Client: The target is a phage tail assembly protein, with this sequence: METIKLFQPITVANSTYETLNLRRPKVRDRLAVERMKKTDAEKEITMIANLAEVSTDVIEELDLADYAKVQKVLQDFLEPGPATLD

The starting binder is an antibody Fv: VH: QVQLVQSGAEVKKPGSSVKVSCKASGGNFDFGTLHWVRQAPGQGLEWIGRIRVDKGTTNYNQKFKGRATITADKSTSTAYMELSSLRSEDTAVYYCARANLLNPDLLAYWGQGTLVTVSS VL: QIQLTQSPSSLSASVGDRVTITCSASSSVSDIYWYQQKPGKAPKAWIYYTSDLQSGVPSRFSGSGSGTDYTLTISSLQPEDFATYYCQQADNNRFTFGGGTKVEIK

Predicted structure:
Amino acid sequence: METIKLFQPITVANSTYETLNLRRPKVRDRLAVERMKKTDAEKEITMIANLAEVSTDVIEELDLADYAKVQKVLQDFLEPGPATLD
Amino acid sequence: QVQLVQSGAEVKKPGSSVKVSCKASGGNFDFGTLHWVRQAPGQGLEWIGRIRVDKGTTNYNQKFKGRATITADKSTSTAYMELSSLRSEDTAVYYCARANLLNPDLLAYWGQGTLVTVSS
Amino acid sequence: QIQLTQSPSSLSASVGDRVTITCSASSSVSDIYWYQQKPGKAPKAWIYYTSDLQSGVPSRFSGSGSGTDYTLTISSLQPEDFATYYCQQADNNRFTFGGGTKVEIK
């Protein structure tokens, strides 16, 4: 679980979000997204929304600097442990 | 959408070095991984290595360890692969390819390729 | 280093034929990824996570397998399917490709 404090809080459907809490992805999360007939960007947004347990509208309203924070967290979740040196 | 444009063809002598560039557009260059893959004439695909752009961390095929160097410049959205101590066996088309965040093991986007010819 | 052996190295088939390409790994791998390459072109991502088709890939393509033995199948070969197909694995941050299977029209 990683908590991300938003630089720019957002309001969606009368709910205000100041943080997002992302859980680590499971194989089930990968499968749910890969069965969609959507662009790579839309699949990424859907994955993040599922991990944060919010609607995709919430992720779509993020400031781009905050979205970049979320992308960094997601990439850290998906990177295996320290890379084997060549 | 995501596009990768590589530098032009090069002719090199044995023992020299080559540096191929790969400029990305249409996506967030800072996230995901960028790979280099080569293909000798009439041969299959051979992975050289990769870079995770945001951390600068790299992994290399052991065959190229000590000869290949992969770097990235976030400010220009450009990745580079430098191969030193060139031999005739290094004659190949060199591709950059990009994986996205969700599928780091899939090379989803490919550059057009750069022919490097090593001959005396 | 995990080696991938593709079989056959080439095949000749007629339009409408069922075609199967195999990819065997020297040790167990998590998944296999497939690429299609036409002459003079960069490879294209085709199948990922063993069985999931990339966007735009016709449904006549399928992938299957587990452990060390994987296949790509074309249920009814079409003229646009003549290409070379490569399998790939990525376990332990080390990518390897199979040697390729060239599919030619008879």

Where do they meet?

Consultant: Binder residues carry H: or L: for the heavy or light chain, and target residues have no prefix. Numbering runs sequentially along each chain, without an antibody scheme. The site is largely helical and rich in charge. The heavy loops cover Asp40 to Met47 and Ala68 to Glu79, the light chain meets Arg30 and Glu34, and both chains reach the tail around Asp86. All structures and binding effects here come from computation, not from measurement.

Client: What does H:Phe31Val + L:Asp52Asn do? H:Phe31, in CDR-H1, rests against Ala68, Gln71 and Lys72, while L:Asp52, in CDR-L2, grazes Glu34.

Consultant: The pair is predicted to stabilize the complex, and this design becomes the current lead. H:Val31 keeps the contacts with Gln71 and Lys72, L:Asn52 hydrogen-bonds to Glu34, and H:Leu101 gains contact with Glu44. Replacing an acid beside Glu34 with a neutral donor plausibly helps, though either substitution could be responsible.

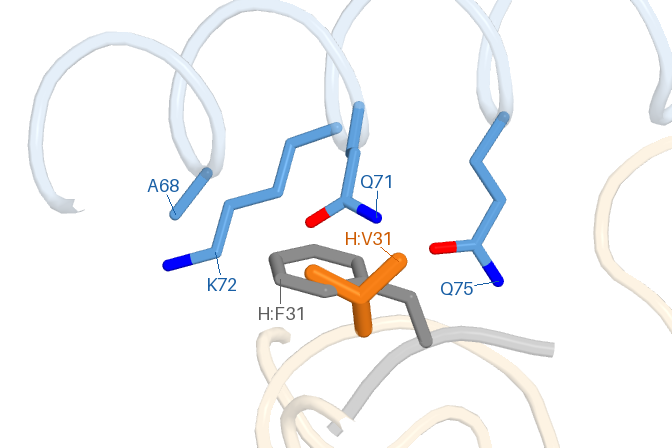
H:Phe31Val near Ala68, Gln71, Lys72 and Gln75, with the old side chain gray, the new one orange and target residues blue. The close-ups each come from a single predicted structure, whose polar contacts are dashed; the text goes by what most predictions agree on, which may be fewer bonds.

Client: How about L:Tyr49Trp + L:Asn52Lys? In CDR-L2, the tyrosine lies against Arg30 and Glu34, and the asparagine has that hydrogen bond.

Consultant: Predicted affinity is about the same, so the current lead stays. L:Trp49 covers the same two residues. L:Lys52 makes no lasting contact, but L:Tyr48 picks up a hydrogen bond to Glu34, which may compensate.

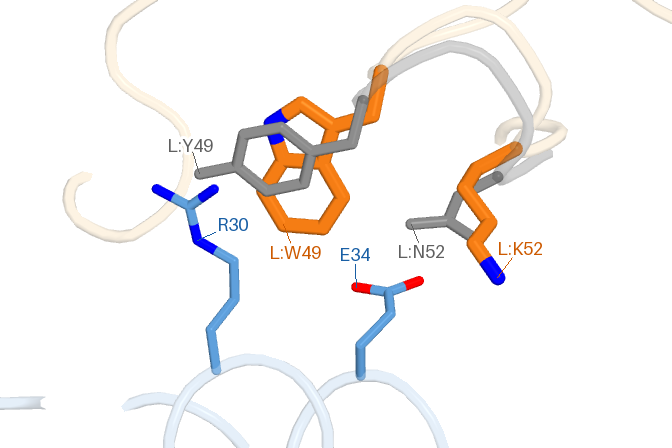
L:Tyr49Trp + L:Asn52Lys beside Arg30 and Glu34.

Client: And H:Asn59Leu + H:Leu101Lys? H:Asn59, in CDR-H2, brushes Ala83 and Asp86. H:Leu101, in CDR-H3, nestles among Glu44, Gln71, Leu74 and Gln75.

Consultant: The modelled interaction gets weaker, and neither is kept. H:Leu59 only skims Thr84, H:Lys101 sits loosely, and the backbone hydrogen bond from H:Gly32 to Gln75 disappears. A flexible, charged side chain probably fills the leucine's niche poorly, although the two effects are not separated.

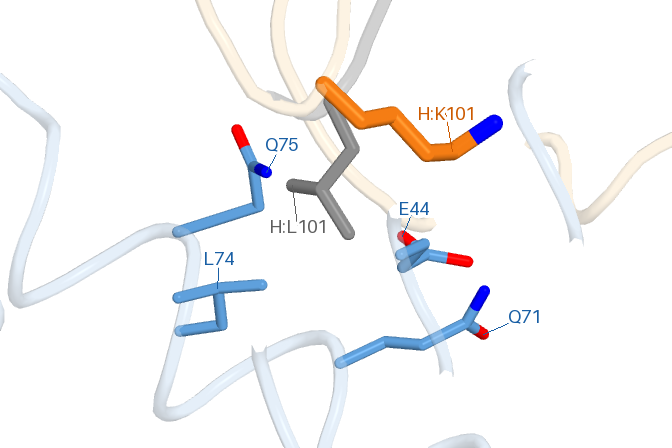
H:Leu101Lys among Glu44, Gln71, Leu74 and Gln75.

Client: What about H:Asn28Ser + H:Thr57Glu? H:Asn28, in CDR-H1, lightly touches Ala68 and Gln71, and H:Thr57, in CDR-H2, has no regular partner.

Consultant: By the model, binding is about as likely as before, and the current lead stands. Neither new residue engages the target, which suggests peripheral positions. L:Asn93 loses contact with Pro80 at no evident cost.

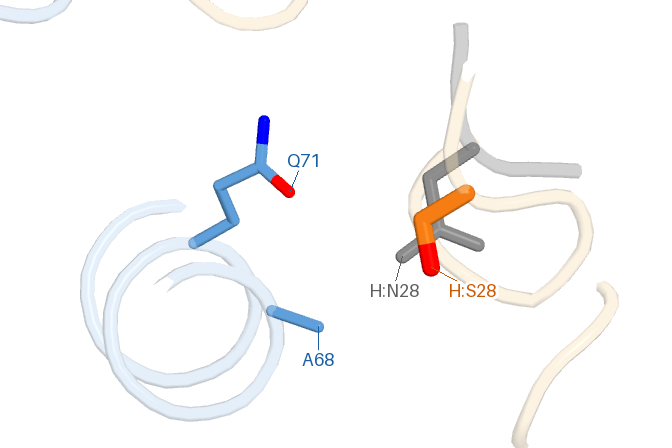
H:Asn28Ser near Ala68 and Gln71.

Client: What happens with L:Asn52Ser + L:Gln54Arg in CDR-L2? The asparagine bonds to Glu34, and the glutamine has no consistent contact.

Consultant: Predicted affinity rises, making this the current lead. L:Ser52 preserves the hydrogen bond to Glu34, while L:Arg54 forms a salt bridge with Asp40. The added charge pair is the likelier explanation, but this design alone cannot assign credit.

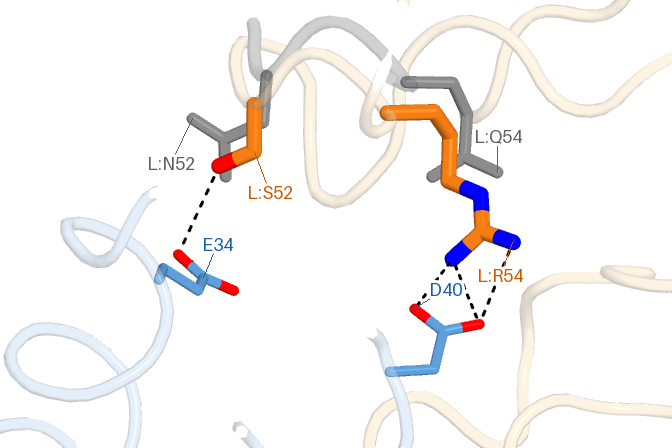
L:Asn52Ser + L:Gln54Arg with Glu34 and Asp40.

Client: L:Asn93, in CDR-L3, skims Pro80, Gly81, Ala83 and Thr84. What does L:Asn93Tyr do?

Consultant: It leaves the modelled interaction essentially unchanged and is not kept. The tyrosine hydrogen-bonds to Glu79 and lies against Glu79 and Pro80. Contacts with this loop may only just repay the cost of displacing water and restricting motion.

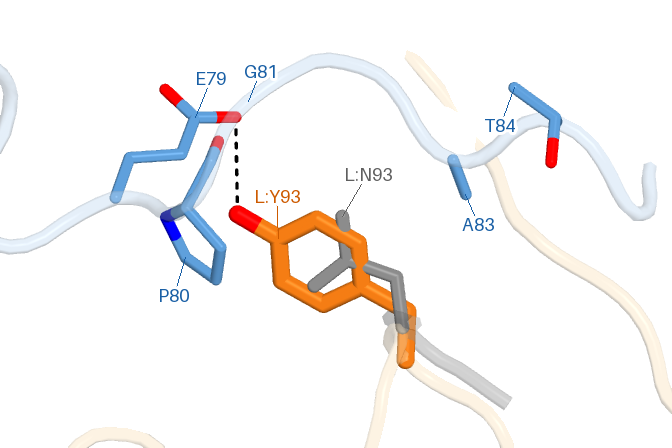
L:Asn93Tyr beside Glu79, Pro80, Gly81, Ala83 and Thr84.

Client: And H:Asp30Tyr + H:Asp54Tyr? H:Asp30, in CDR-H1, forms a salt bridge with Lys72, which H:Asp54, in CDR-H2, just reaches.

Consultant: This design is less likely to bind, by the model, and is set aside. H:Tyr54 leans on Lys72, but H:Tyr30 has no stable contact. Removing two acids near a lysine probably costs more than the ring contact returns.

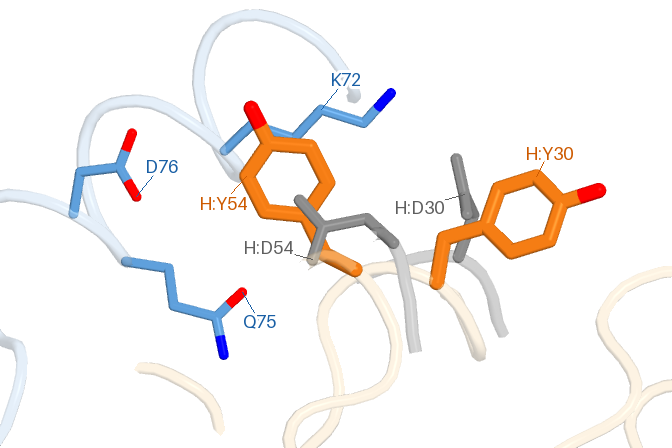
H:Asp30Tyr + H:Asp54Tyr near Lys72, Gln75 and Asp76.

Client: What about L:Arg54Asn alone, where the arginine pairs with Asp40?

Consultant: Predicted affinity falls, so the arginine stays. Asparagine, shorter and neutral, makes no sustained contact. This single substitution supports the idea that the Asp40 salt bridge contributes.

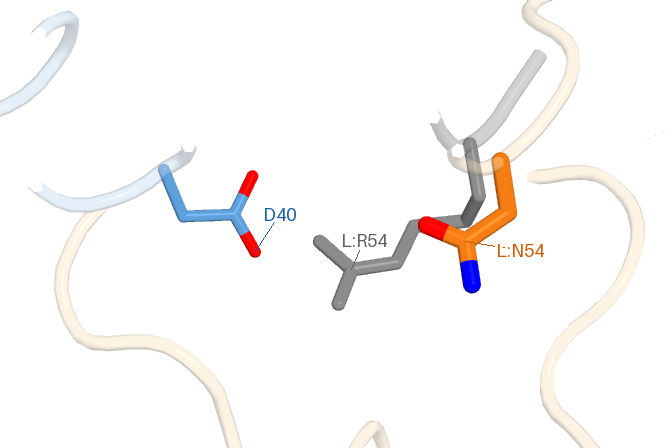
L:Arg54Asn near Asp40.

Client: And H:Asp30Tyr by itself, replacing the partner of Lys72?

Consultant: It is predicted to destabilize the complex and is dropped. The tyrosine merely grazes Lys72, and H:Val31 loses its contact there too. New links from H:Asn28 to Gln71 and H:Arg50 to Glu79 do not make up the difference. A small acid seems to suit this spot better than a bulky ring.

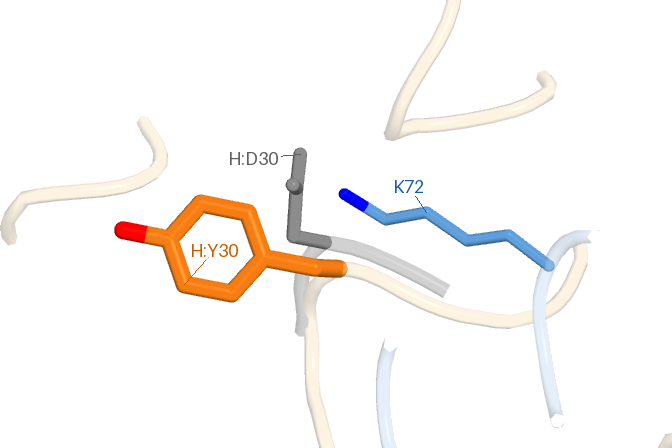
H:Asp30Tyr near Lys72.

Client: How does H:Val31Ile + L:Tyr49Ala fare? The valine touches Gln71 and Lys72. The tyrosine lies along Arg30 and Glu34, hydrogen-bonding to Arg30.

Consultant: Predicted stability hardly moves, and the current lead remains. H:Ile31 keeps the valine's contacts, while L:Ala49 loses the tyrosine's. H:Leu102 gains Leu74, and the H:Asp30 salt bridge is lost. Neither that bridge nor the tyrosine ring appears indispensable, though gains and losses could be cancelling.

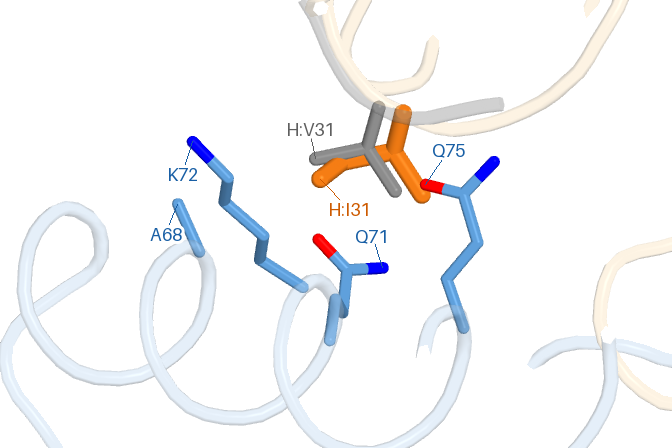
H:Val31Ile beside Ala68, Gln71, Lys72 and Gln75.

Client: What of H:Leu101Ile + L:Ser52Asn? Here the leucine contacts Glu44, Gln71 and Gln75, and the serine bonds to Glu34.

Consultant: The model finds this design about equally likely to bind, so it is not adopted. H:Ile101 fits against Gln71, Leu74 and Gln75, while L:Asn52 only brushes Glu34. Taken with the lysine design, this suggests that H:101 needs aliphatic bulk more than one exact shape.

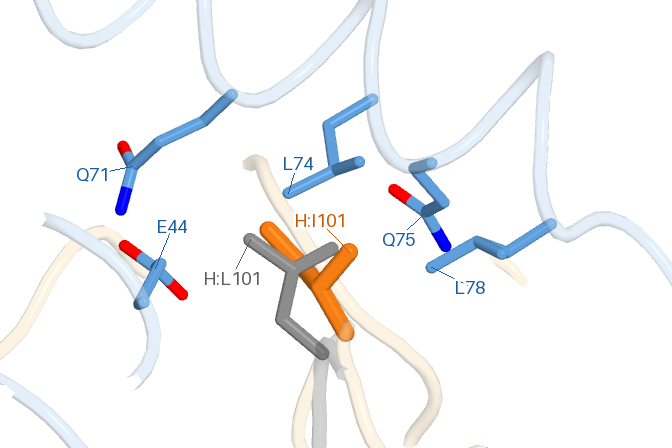
H:Leu101Ile among Glu44, Gln71, Leu74, Gln75 and Leu78.

Client: H:Asn103, in CDR-H3, makes glancing contact with Glu34. What does H:Asn103Val do?

Consultant: The modelled interaction gets stronger, and this becomes the current lead. The valine has no persistent target contact, so its own contacts do not explain the gain. Elsewhere, H:Leu102 meets Leu74, H:Asp30 settles against Lys72, and L:Tyr48 hydrogen-bonds to the Glu34 backbone. The branched side chain may help indirectly by shaping the loop.

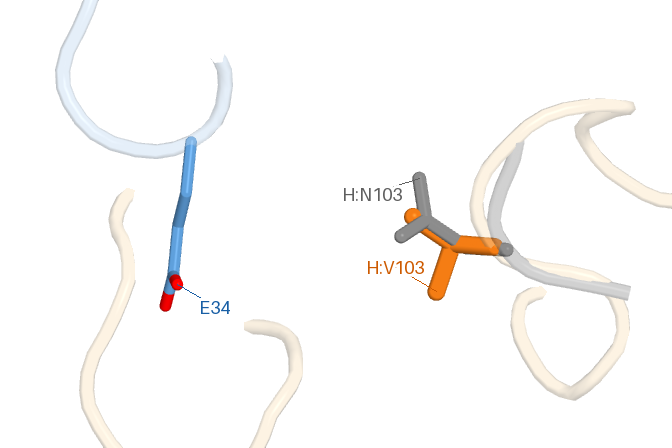
H:Asn103Val near Glu34.

Client: What about L:Tyr49Asp, where the ring rests on Arg30 and Glu34?

Consultant: That is predicted to destabilize the complex, so the tyrosine stays. The aspartate forms a salt bridge with Arg30 but also sits close to the negative Glu34. L:Tyr48 loses its bond to the Glu34 backbone, and L:Ser52 its close fit against that residue. Since the alanine design tolerates losing the ring, repulsion is the likelier cause.

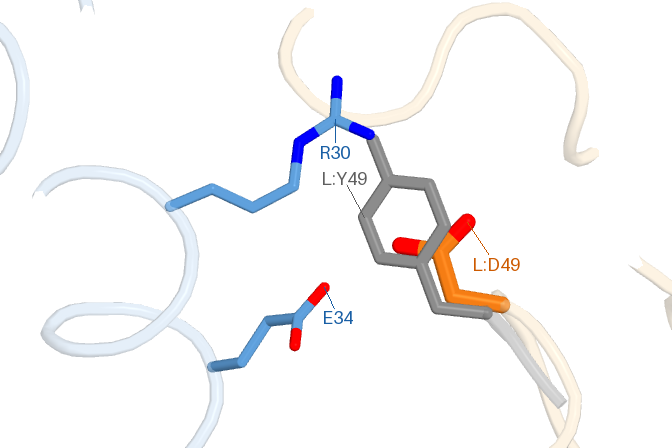
L:Tyr49Asp beside Arg30 and Glu34.

Client: And L:Arg94Phe in CDR-L3? In the current lead, that arginine only just reaches Leu85.

Consultant: There is no real change in predicted affinity, and it is not carried forward. The phenylalanine finds no firm partner, while H:Lys65 loses packing with Asp86 and H:Leu101 with Leu74. This position seems to contribute little.

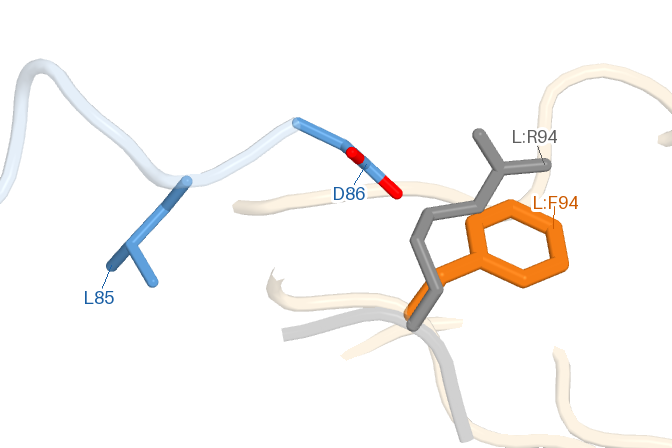
L:Arg94Phe near Leu85 and Asp86.

Client: H:Leu102, in CDR-H3, sits against Lys43, Glu44, Met47 and Leu74. What happens with H:Leu102Ile?

Consultant: The modelled interaction holds level, leaving the current lead in place. Isoleucine keeps the first three contacts, though both it and H:Leu101 lose Leu74, and L:Asp31 gains a salt bridge with Arg30. Similar hydrophobic bulk probably serves about as well.

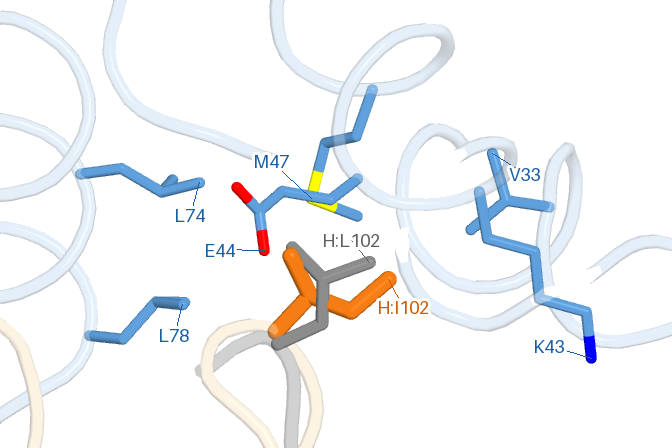
H:Leu102Ile among Val33, Lys43, Glu44, Met47, Leu74 and Leu78.

Client: What does L:Arg54Glu do, given the arginine's bridge to Asp40?

Consultant: Binding becomes less likely, by the model, and the arginine is retained. Glutamate puts a negative charge beside Asp40, and H:Arg52 also loses its bridge to Glu79. Along with the asparagine result, this points to a preference for positive charge at L:54.

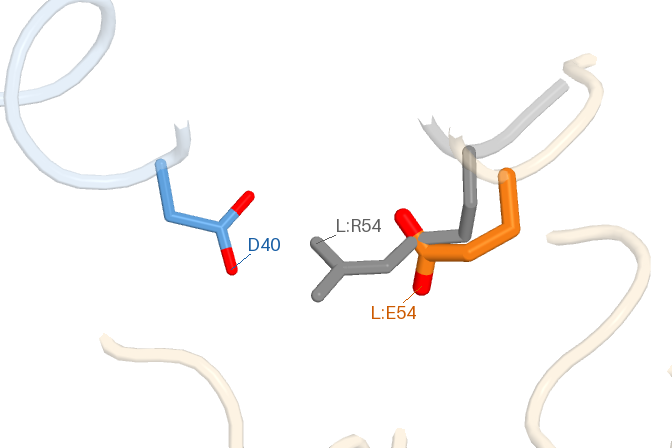
L:Arg54Glu near Asp40.

Client: How about H:Thr33Leu in CDR-H1, where the threonine brushes Gln75?

Consultant: Predicted affinity stays about where it is, and so does the current lead. Leucine only skims Gln75 and Glu79, while H:Pro104 gains contact with Leu78 and H:Lys65 loses packing with Asp86. The larger side chain apparently finds no pocket to fill.

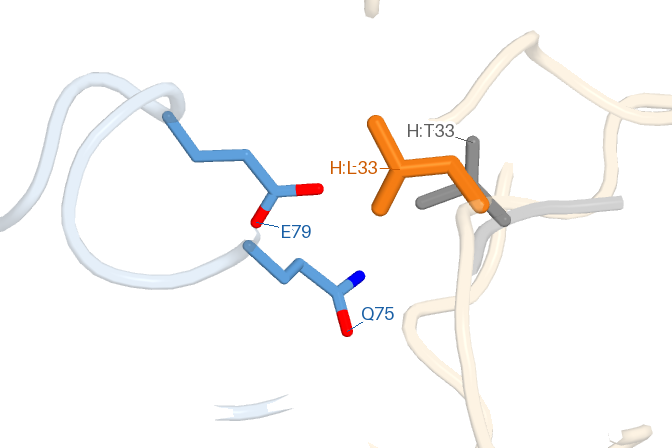
H:Thr33Leu near Gln75 and Glu79.

Client: And H:Gly32Tyr + L:Tyr49Asn? The glycine, in CDR-H1, bonds to Gln75 through its backbone, and the tyrosine covers Arg30 and Glu34.

Consultant: The pair is predicted neither to stabilize nor to destabilize the complex appreciably, and is not kept. H:Tyr32 scarcely touches Gln75, but the H:Val31 backbone takes over the hydrogen bond. L:Asn49 contacts and hydrogen-bonds to Glu34. H:Arg52 loses its Glu79 bridge as H:Pro104 meets Leu78 and Glu79, so the exchanges may balance.

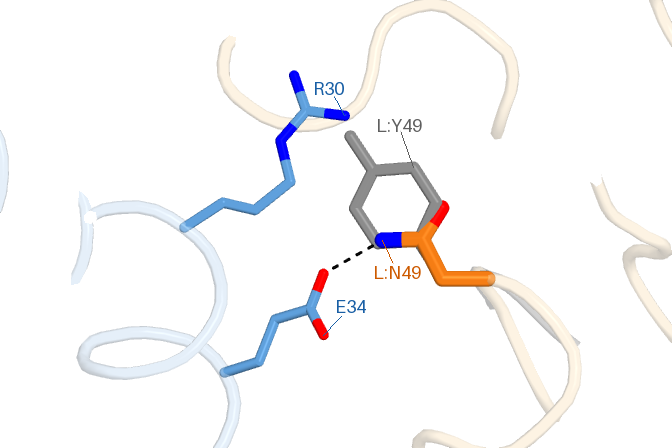
L:Tyr49Asn beside Arg30 and Glu34.

Client: Which design is best overall?

Consultant: The one carrying H:Phe31Val + H:Asn103Val + L:Asp52Ser + L:Gln54Arg. By the model, it is far more likely to bind than the start, and its interface is predicted with confidence. Its sequence is: VH: QVQLVQSGAEVKKPGSSVKVSCKASGGNFDVGTLHWVRQAPGQGLEWIGRIRVDKGTTNYNQKFKGRATITADKSTSTAYMELSSLRSEDTAVYYCARANLLVPDLLAYWGQGTLVTVSS VL: QIQLTQSPSSLSASVGDRVTITCSASSSVSDIYWYQQKPGKAPKAWIYYTSSLRSGVPSRFSGSGSGTDYTLTISSLQPEDFATYYCQQADNNRFTFGGGTKVEIK

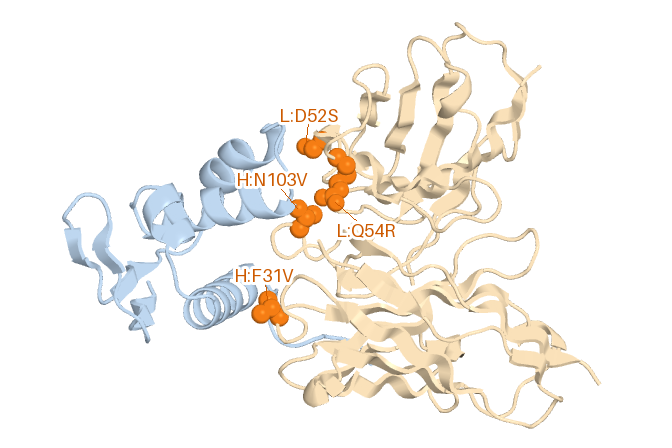
The whole final complex, with the target pale blue, the binder pale orange and side chains that differ from the start as orange spheres.

Client: What does this target want from a binder?

Consultant: The predictions favor an aliphatic center surrounded by matched polar groups. Leucine at H:101 and H:102 fits against Met47, Leu74 and the neighboring polar side chains, and isoleucine is tolerated at either. Around them, the favored residues are arginine at L:54 for Asp40, aspartate at H:30 for Lys72, and a small neutral donor at L:52 for Glu34. Valine or isoleucine suits H:31, and valine at H:103 seems to help indirectly.

The best design also holds Gln75 through the CDR-H1 backbone, Asp76 and Glu79 through H:Arg52, and Asp40 through H:Asn100 and H:Tyr109, although those three side chains are never varied. L:49 accepts several neutral residues, at least in paired substitutions, and added bulk at H:33, L:93 or L:94 brings no predicted gain.

The predictions argue against acids at L:49 or L:54, a short neutral residue at L:54, tyrosine at H:30 and, less certainly, lysine at H:101. On a surface with such mixed charges, a new charge has to suit all its neighbors as well as its salt-bridge partner.